Interviewer: The target is an S24 family peptidase from Paraburkholderia: MDASKARPVFVVDTSRSLENEEQYAGDSKPVSSVKYASIATDDPGAFLIPVTDATMSPRYRPGEHVLVEPGEKYEAGDDVYVQLRRGERMIRELMSLDGLAIELAAHNCPGEPRVRIPLSDVQFIYYVSHAVPPRRIKTLSLG

The starting minibinder is: SELEEFLDSLYTNLSALIKGAREPAKLQDLVERAKNGDKEAFKELLDFIYEYPFYIAELREKNQ

In silico complex, binder last:
């Protein structure tokens, strides 16, 4: 693995449900292309996700993507990509972490408090490294 | 080609993560078929990409 050189890193489409067979007759939209960017990362598990709302603006704006590095260590002050076991997915600042729970905050929701979430409710927490501008995103398709 | 480079990179990085991951031979077959223009194989690879965050979490549990 040559972690020091830029390589294709794909975008995960966070709007899809694996359990619903979205290419199926229920008005699904078949996956026919992949988006990616050339990114230097030493994490072979790295992937991109789209920023779809303004909760982390201006740091991450709608239309941008962020680099997620699941193998990287995270700590309070970092931004993280979190999925709850109930299915909610979010990009948030990790305000604190202890052996029982995490505290998360959005950058652009001044009326919303920090949210404390028990670790037992968390499916995964992944480090968010940086934003990737829209001009860097390429699309591939096979016909 | 750009497609082949993407698919080779996808395979290389997933192979680096595989330590008992499900169906590594299936991944290799899908990549080879997609390189040869198999649209169904390409679609299956894209469906796998959708599962990727869960796949990584599963691998980390096995490597605990």

Designer: All structures and binding outcomes here are computed predictions, not measurements.

Interviewer: What does glutamate in place of the binder's Asn13 do?

Designer: It is predicted to diminish binding. Asn13, on helix 1, hydrogen-bonds to target Arg7 and rests against Pro44. An acid might seem to suit arginine, but this mutant cannot be placed reliably on the target, so the cause is unclear.

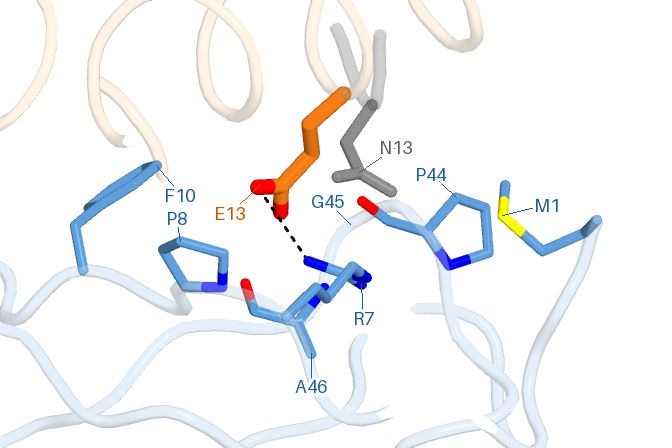
Glutamate (orange) in place of binder Asn13 (gray), with target residues including Arg7 and Pro44 in blue. Each close-up shows one of several predicted models, with close polar atoms joined by dashes; the description keeps to bonds found in a majority of the models.

Interviewer: And phenylalanine in place of the binder's Leu3?

Designer: The predicted effect is negative. Leu3, early in helix 1, only grazes target Leu140 and Leu142, while the ring packs against both. Binder Glu2 trades target Leu140 for a salt bridge with Lys138, and binder Asp47 loses its bridge to target Arg16. Those rearrangements may outweigh the added packing.

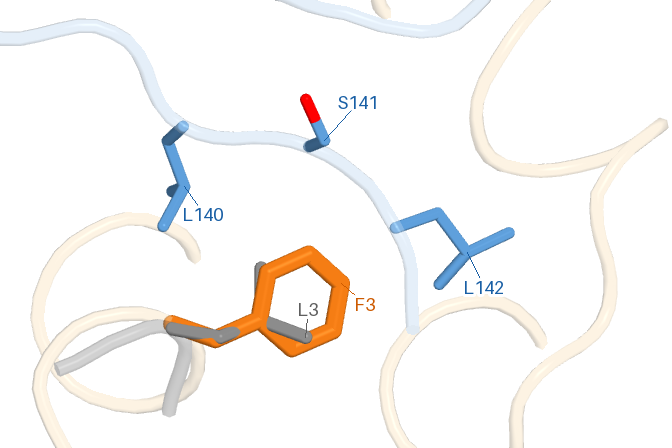
Phenylalanine in place of binder Leu3, with target Leu140 and Leu142.

Interviewer: On the binder's helix 3, what about tyrosine in place of Phe42?

Designer: That is predicted to destabilize the complex. Phe42 touches target Ser32 and Leu142, whereas tyrosine keeps only Leu142, which binder Lys39 stops touching. The added hydroxyl gains no hydrogen bond to the target and may be awkward to accommodate.

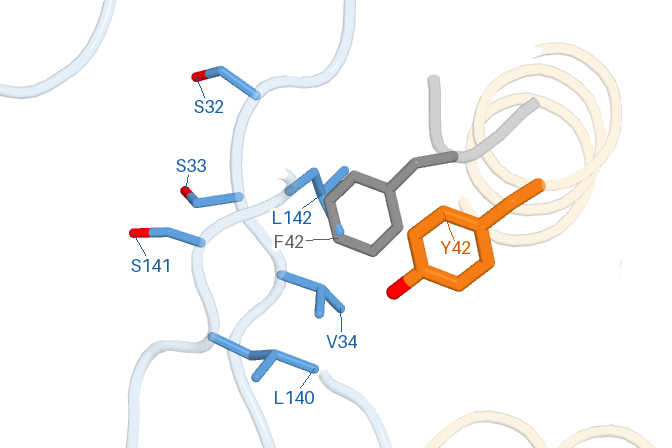
Tyrosine in place of binder Phe42, with target Ser32 and Leu142.

Interviewer: How does methionine in place of the binder's Phe6 fare?

Designer: This mutant is predicted to diminish binding. From helix 1, Phe6 spans a hydrophobic patch formed by target Phe10, Val34, Tyr36 and Leu140. Methionine reaches only Tyr36 and Leu140, suggesting that a slender chain covers these strands less well than a broad ring.

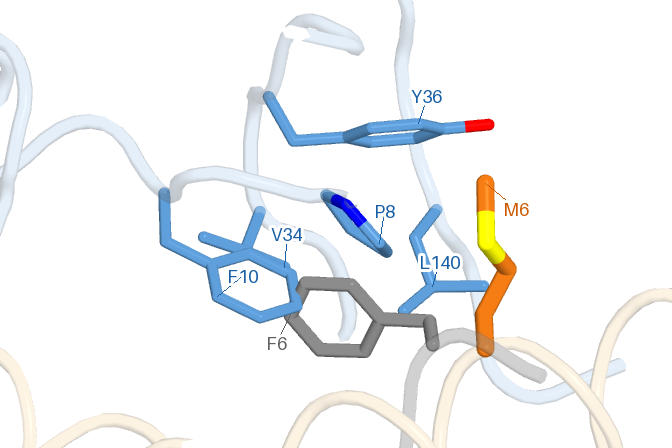
Methionine in place of binder Phe6, with target Phe10, Val34, Tyr36 and Leu140.

Interviewer: What about phenylalanine in place of the binder's Leu46?

Designer: Its predicted effect is negative. Leu46, on helix 3, lies along target Ser32, Ser33 and Val34. The ring keeps Val34 but exchanges the serines for Val31 and Leu142. Binder Asp47 and Tyr50 lose polar bonds to target Arg16, so the bulk may disturb how the helix sits.

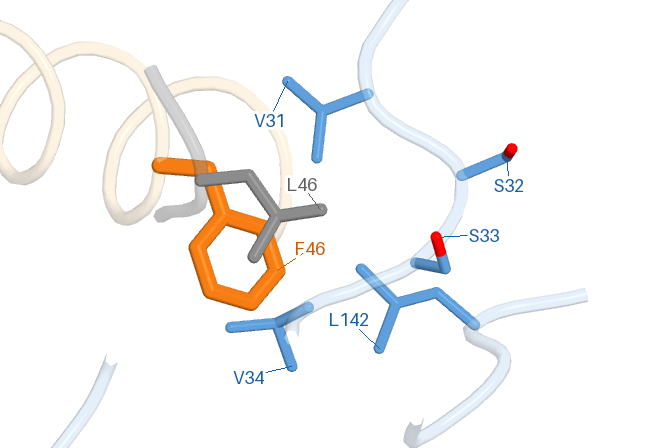
Phenylalanine in place of binder Leu46, with target Val31, Val34 and Leu142.

Interviewer: And serine in place of the binder's Phe42?

Designer: Predicted binding is about the same, so the starting design remains the current lead. Serine gives up target Ser32 but still touches Leu142 and hydrogen-bonds to its backbone, which may make up for the missing ring.

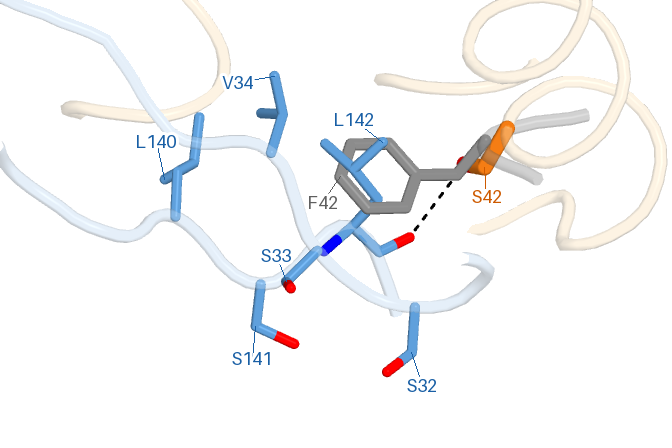
Serine in place of binder Phe42, with target Ser32 and Leu142.

Interviewer: What happens with leucine in place of that same Phe42?

Designer: Leucine is predicted to destabilize the complex. It keeps target Leu142, but both it and binder Leu46 lose target Ser32. Like tyrosine, it sheds packing without the hydrogen bond that may compensate in the serine mutant.

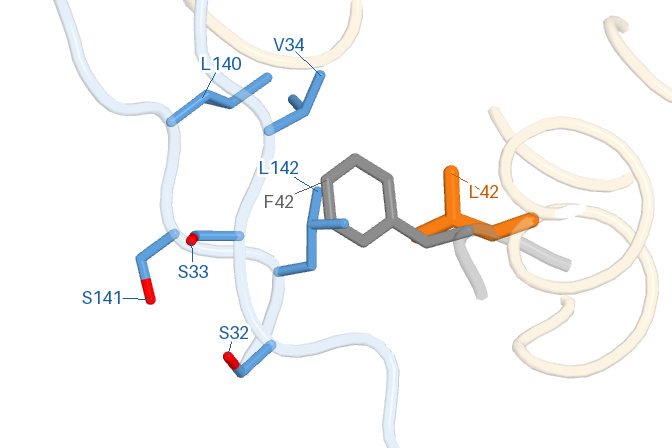
Leucine in place of binder Phe42, with target Ser32 and Leu142.

Interviewer: How about isoleucine in place of the binder's Pro53?

Designer: It is predicted to diminish binding sharply. Pro53, in helix 3, nestles against target Val12, Phe47 and Phe124, and its backbone hydrogen-bonds to Tyr126. The mutant has no dependable bound model, but a branched side chain may fit poorly where the compact ring sits.

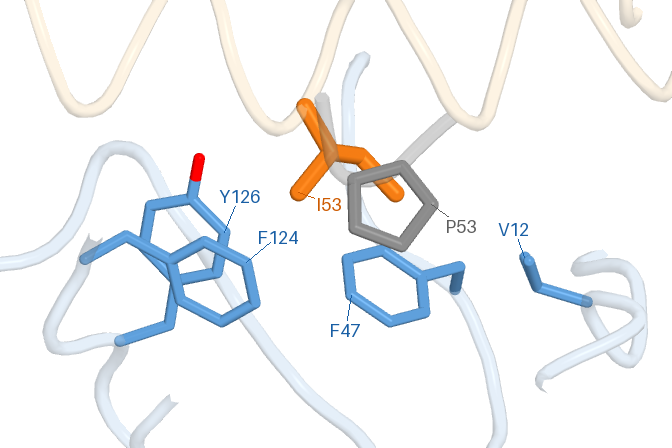
Isoleucine in place of binder Pro53, with target Val12, Phe47, Phe124 and Tyr126.

Interviewer: And asparagine in place of the binder's Ile49?

Designer: The predicted effect is strongly negative. Ile49, also in helix 3, leans on target Phe10. The mutant's placement is too uncertain to read contacts from, though a polar amide is plausibly a poor partner for that nonpolar surface.

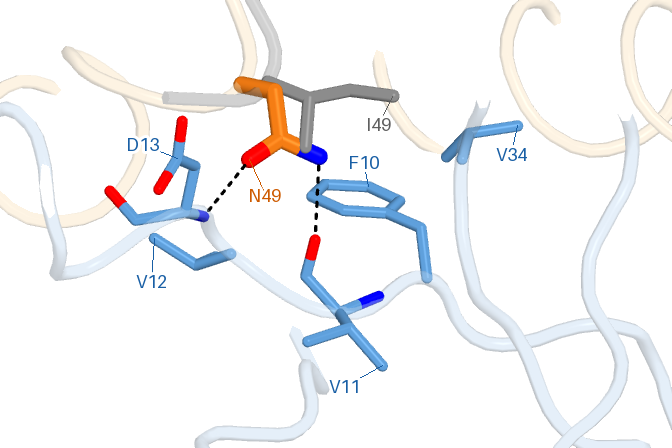
Asparagine in place of binder Ile49, with target Phe10 and Val12.

Interviewer: What does aspartate in place of the binder's Pro53 do?

Designer: The substitution is predicted to destabilize the complex. The binder shifts, and aspartate forms a salt bridge and a backbone hydrogen bond with target Arg89, leaving proline's former partners. The new charge pair apparently cannot replace the hydrophobic fit and the bond to target Tyr126.

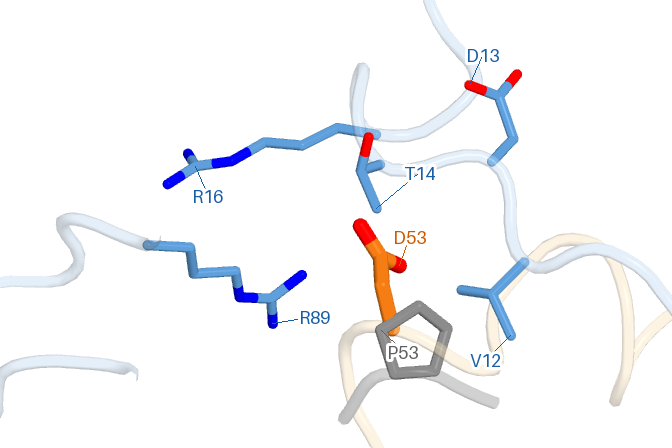
Aspartate in place of binder Pro53, with the old binder overlaid on the new pose and target Val12, Arg16 and Arg89 shown.

Interviewer: What about glutamate in place of the binder's Tyr50?

Designer: It is predicted to boost binding, and this mutant becomes the current lead. Tyr50, on helix 3, touches target loop residues Asp13, Arg16 and Ser17, hydrogen-bonding to the backbones of the latter two. Glutamate simply rests against Arg16. Binder Asp47 loses its salt bridge to that arginine, while binder Ile56 gains target Gly45. Negative charge near arginine may help, but Glu50 shows no salt bridge, and the contacts alone don't explain the gain.

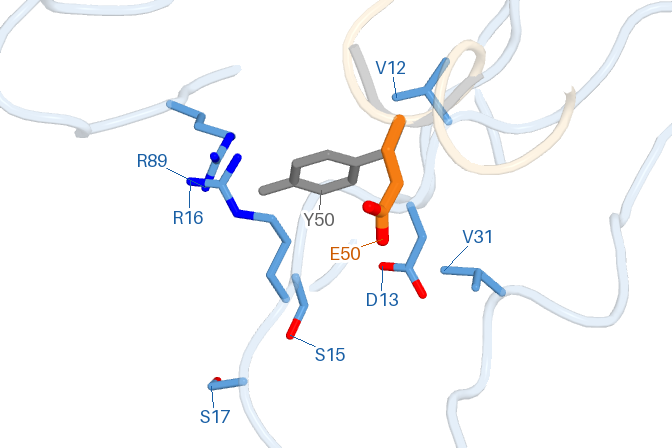
Glutamate in place of binder Tyr50, with target Asp13, Arg16 and Ser17.

Interviewer: With Glu50 carried forward, how does valine in place of the binder's Pro53 fare?

Designer: Valine is predicted to destabilize the complex severely. No trustworthy arrangement emerges to compare with proline's fit against target Val12, Phe47 and Phe124. As with isoleucine, hydrophobicity seems insufficient; proline's shape or its constraint on the backbone probably matters.

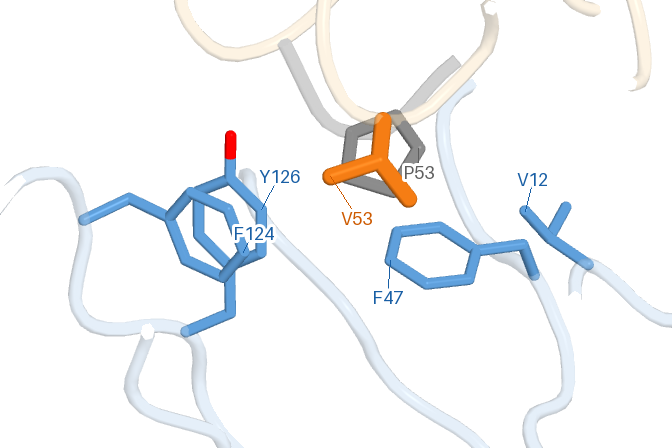
Valine in place of binder Pro53, with target Val12, Phe47, Phe124 and Tyr126.

Interviewer: And serine in place of the binder's neighboring Phe54?

Designer: The predicted effect is roughly neutral, and the current lead keeps phenylalanine. Its ring lies against target Gln83, Gln123 and Phe124, whereas serine hydrogen-bonds to Gln123. This partly polar patch seems to accept either kind of contact.

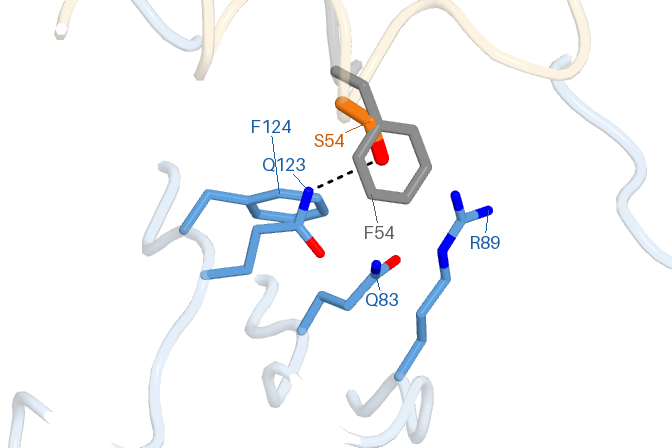
Serine in place of binder Phe54, with target Gln83, Gln123 and Phe124.

Interviewer: What happens with valine in place of the binder's Ile49?

Designer: That is predicted to diminish binding. Valine keeps target Phe10 and even adds Val12, so the contacts offer no clear explanation. Being one carbon smaller, it may fill the space less snugly.

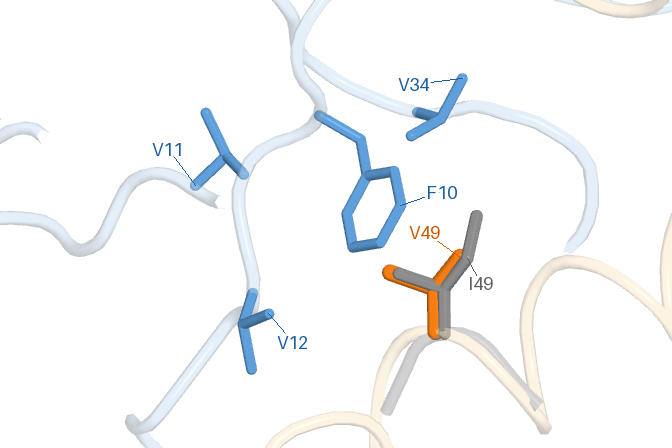
Valine in place of binder Ile49, with target Phe10 and Val12.

Interviewer: How about isoleucine in place of the binder's Phe6?

Designer: Here the predicted effect is negative. In the current lead, Phe6 touches target Pro8, Phe10, Val34, Tyr36 and Leu140. Isoleucine loses Val34, as methionine does, and binder Glu2 and Asn13 also lose packing. The ring's reach may help seat helix 1.

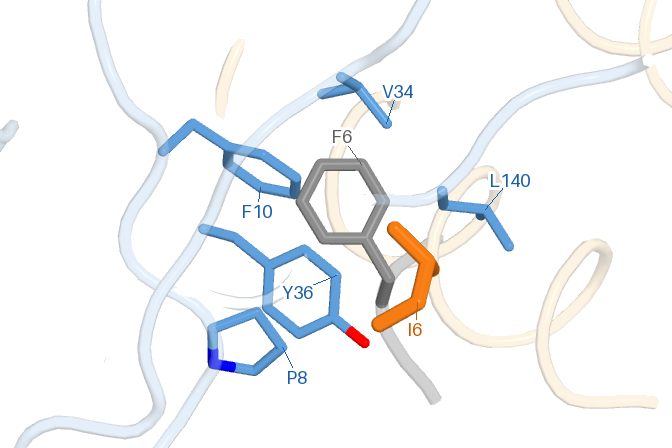
Isoleucine in place of binder Phe6, with target Pro8, Phe10, Val34, Tyr36 and Leu140.

Interviewer: And phenylalanine in place of the binder's Leu10?

Designer: This mutant is predicted to stabilize the complex and becomes the current lead. Old and new side chains both reach from helix 1 to the target's own Phe10, while binder Phe42 loses a contact with target Ser141. With no new partner, the gain may come from better packing between two aromatic rings.

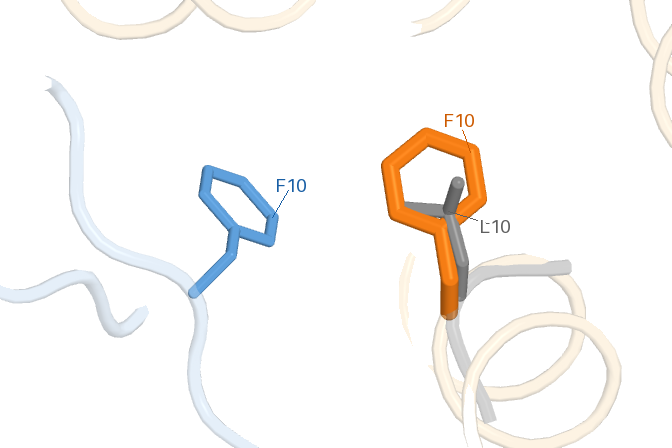
Phenylalanine in place of binder Leu10, with target Phe10.

Interviewer: Which design comes out best overall?

Designer: The one with glutamate in place of Tyr50 and phenylalanine in place of Leu10. Together they are predicted to boost binding greatly over the start, and the interface is modelled with confidence.

Its sequence is: SELEEFLDSFYTNLSALIKGAREPAKLQDLVERAKNGDKEAFKELLDFIEEYPFYIAELREKNQ

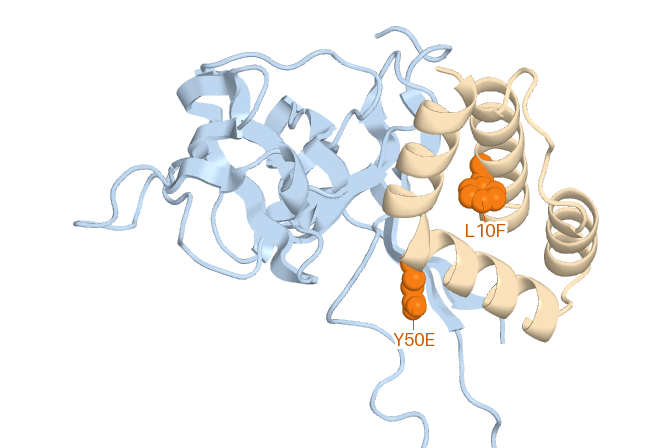
The final complex, with the target pale blue, the binder pale orange, and binder Phe10 and Glu50 as orange spheres.

Interviewer: So what does this target want from a binder?

Designer: The predictions favor closely fitted hydrophobic cover around target Phe10, supplied by phenylalanines at binder positions 6 and 10 and isoleucine at 49. They favor binder Pro53 against target Val12, Phe47 and Phe124, binder Leu46 along the strand from target Ser32 to Val34, and binder Asn13 beside target Arg7. Near target Arg16, glutamate is preferred to tyrosine at binder position 50. Binder positions 42 and 54 each accept phenylalanine or a hydrogen-bonding serine.

Above all, the predictions argue against replacing the binder's Pro53 or putting a polar residue such as asparagine at 49. They also disfavor valine at 49, losing the ring at 6, adding one at 3 or 46, glutamate at 13, and tyrosine or leucine at 42.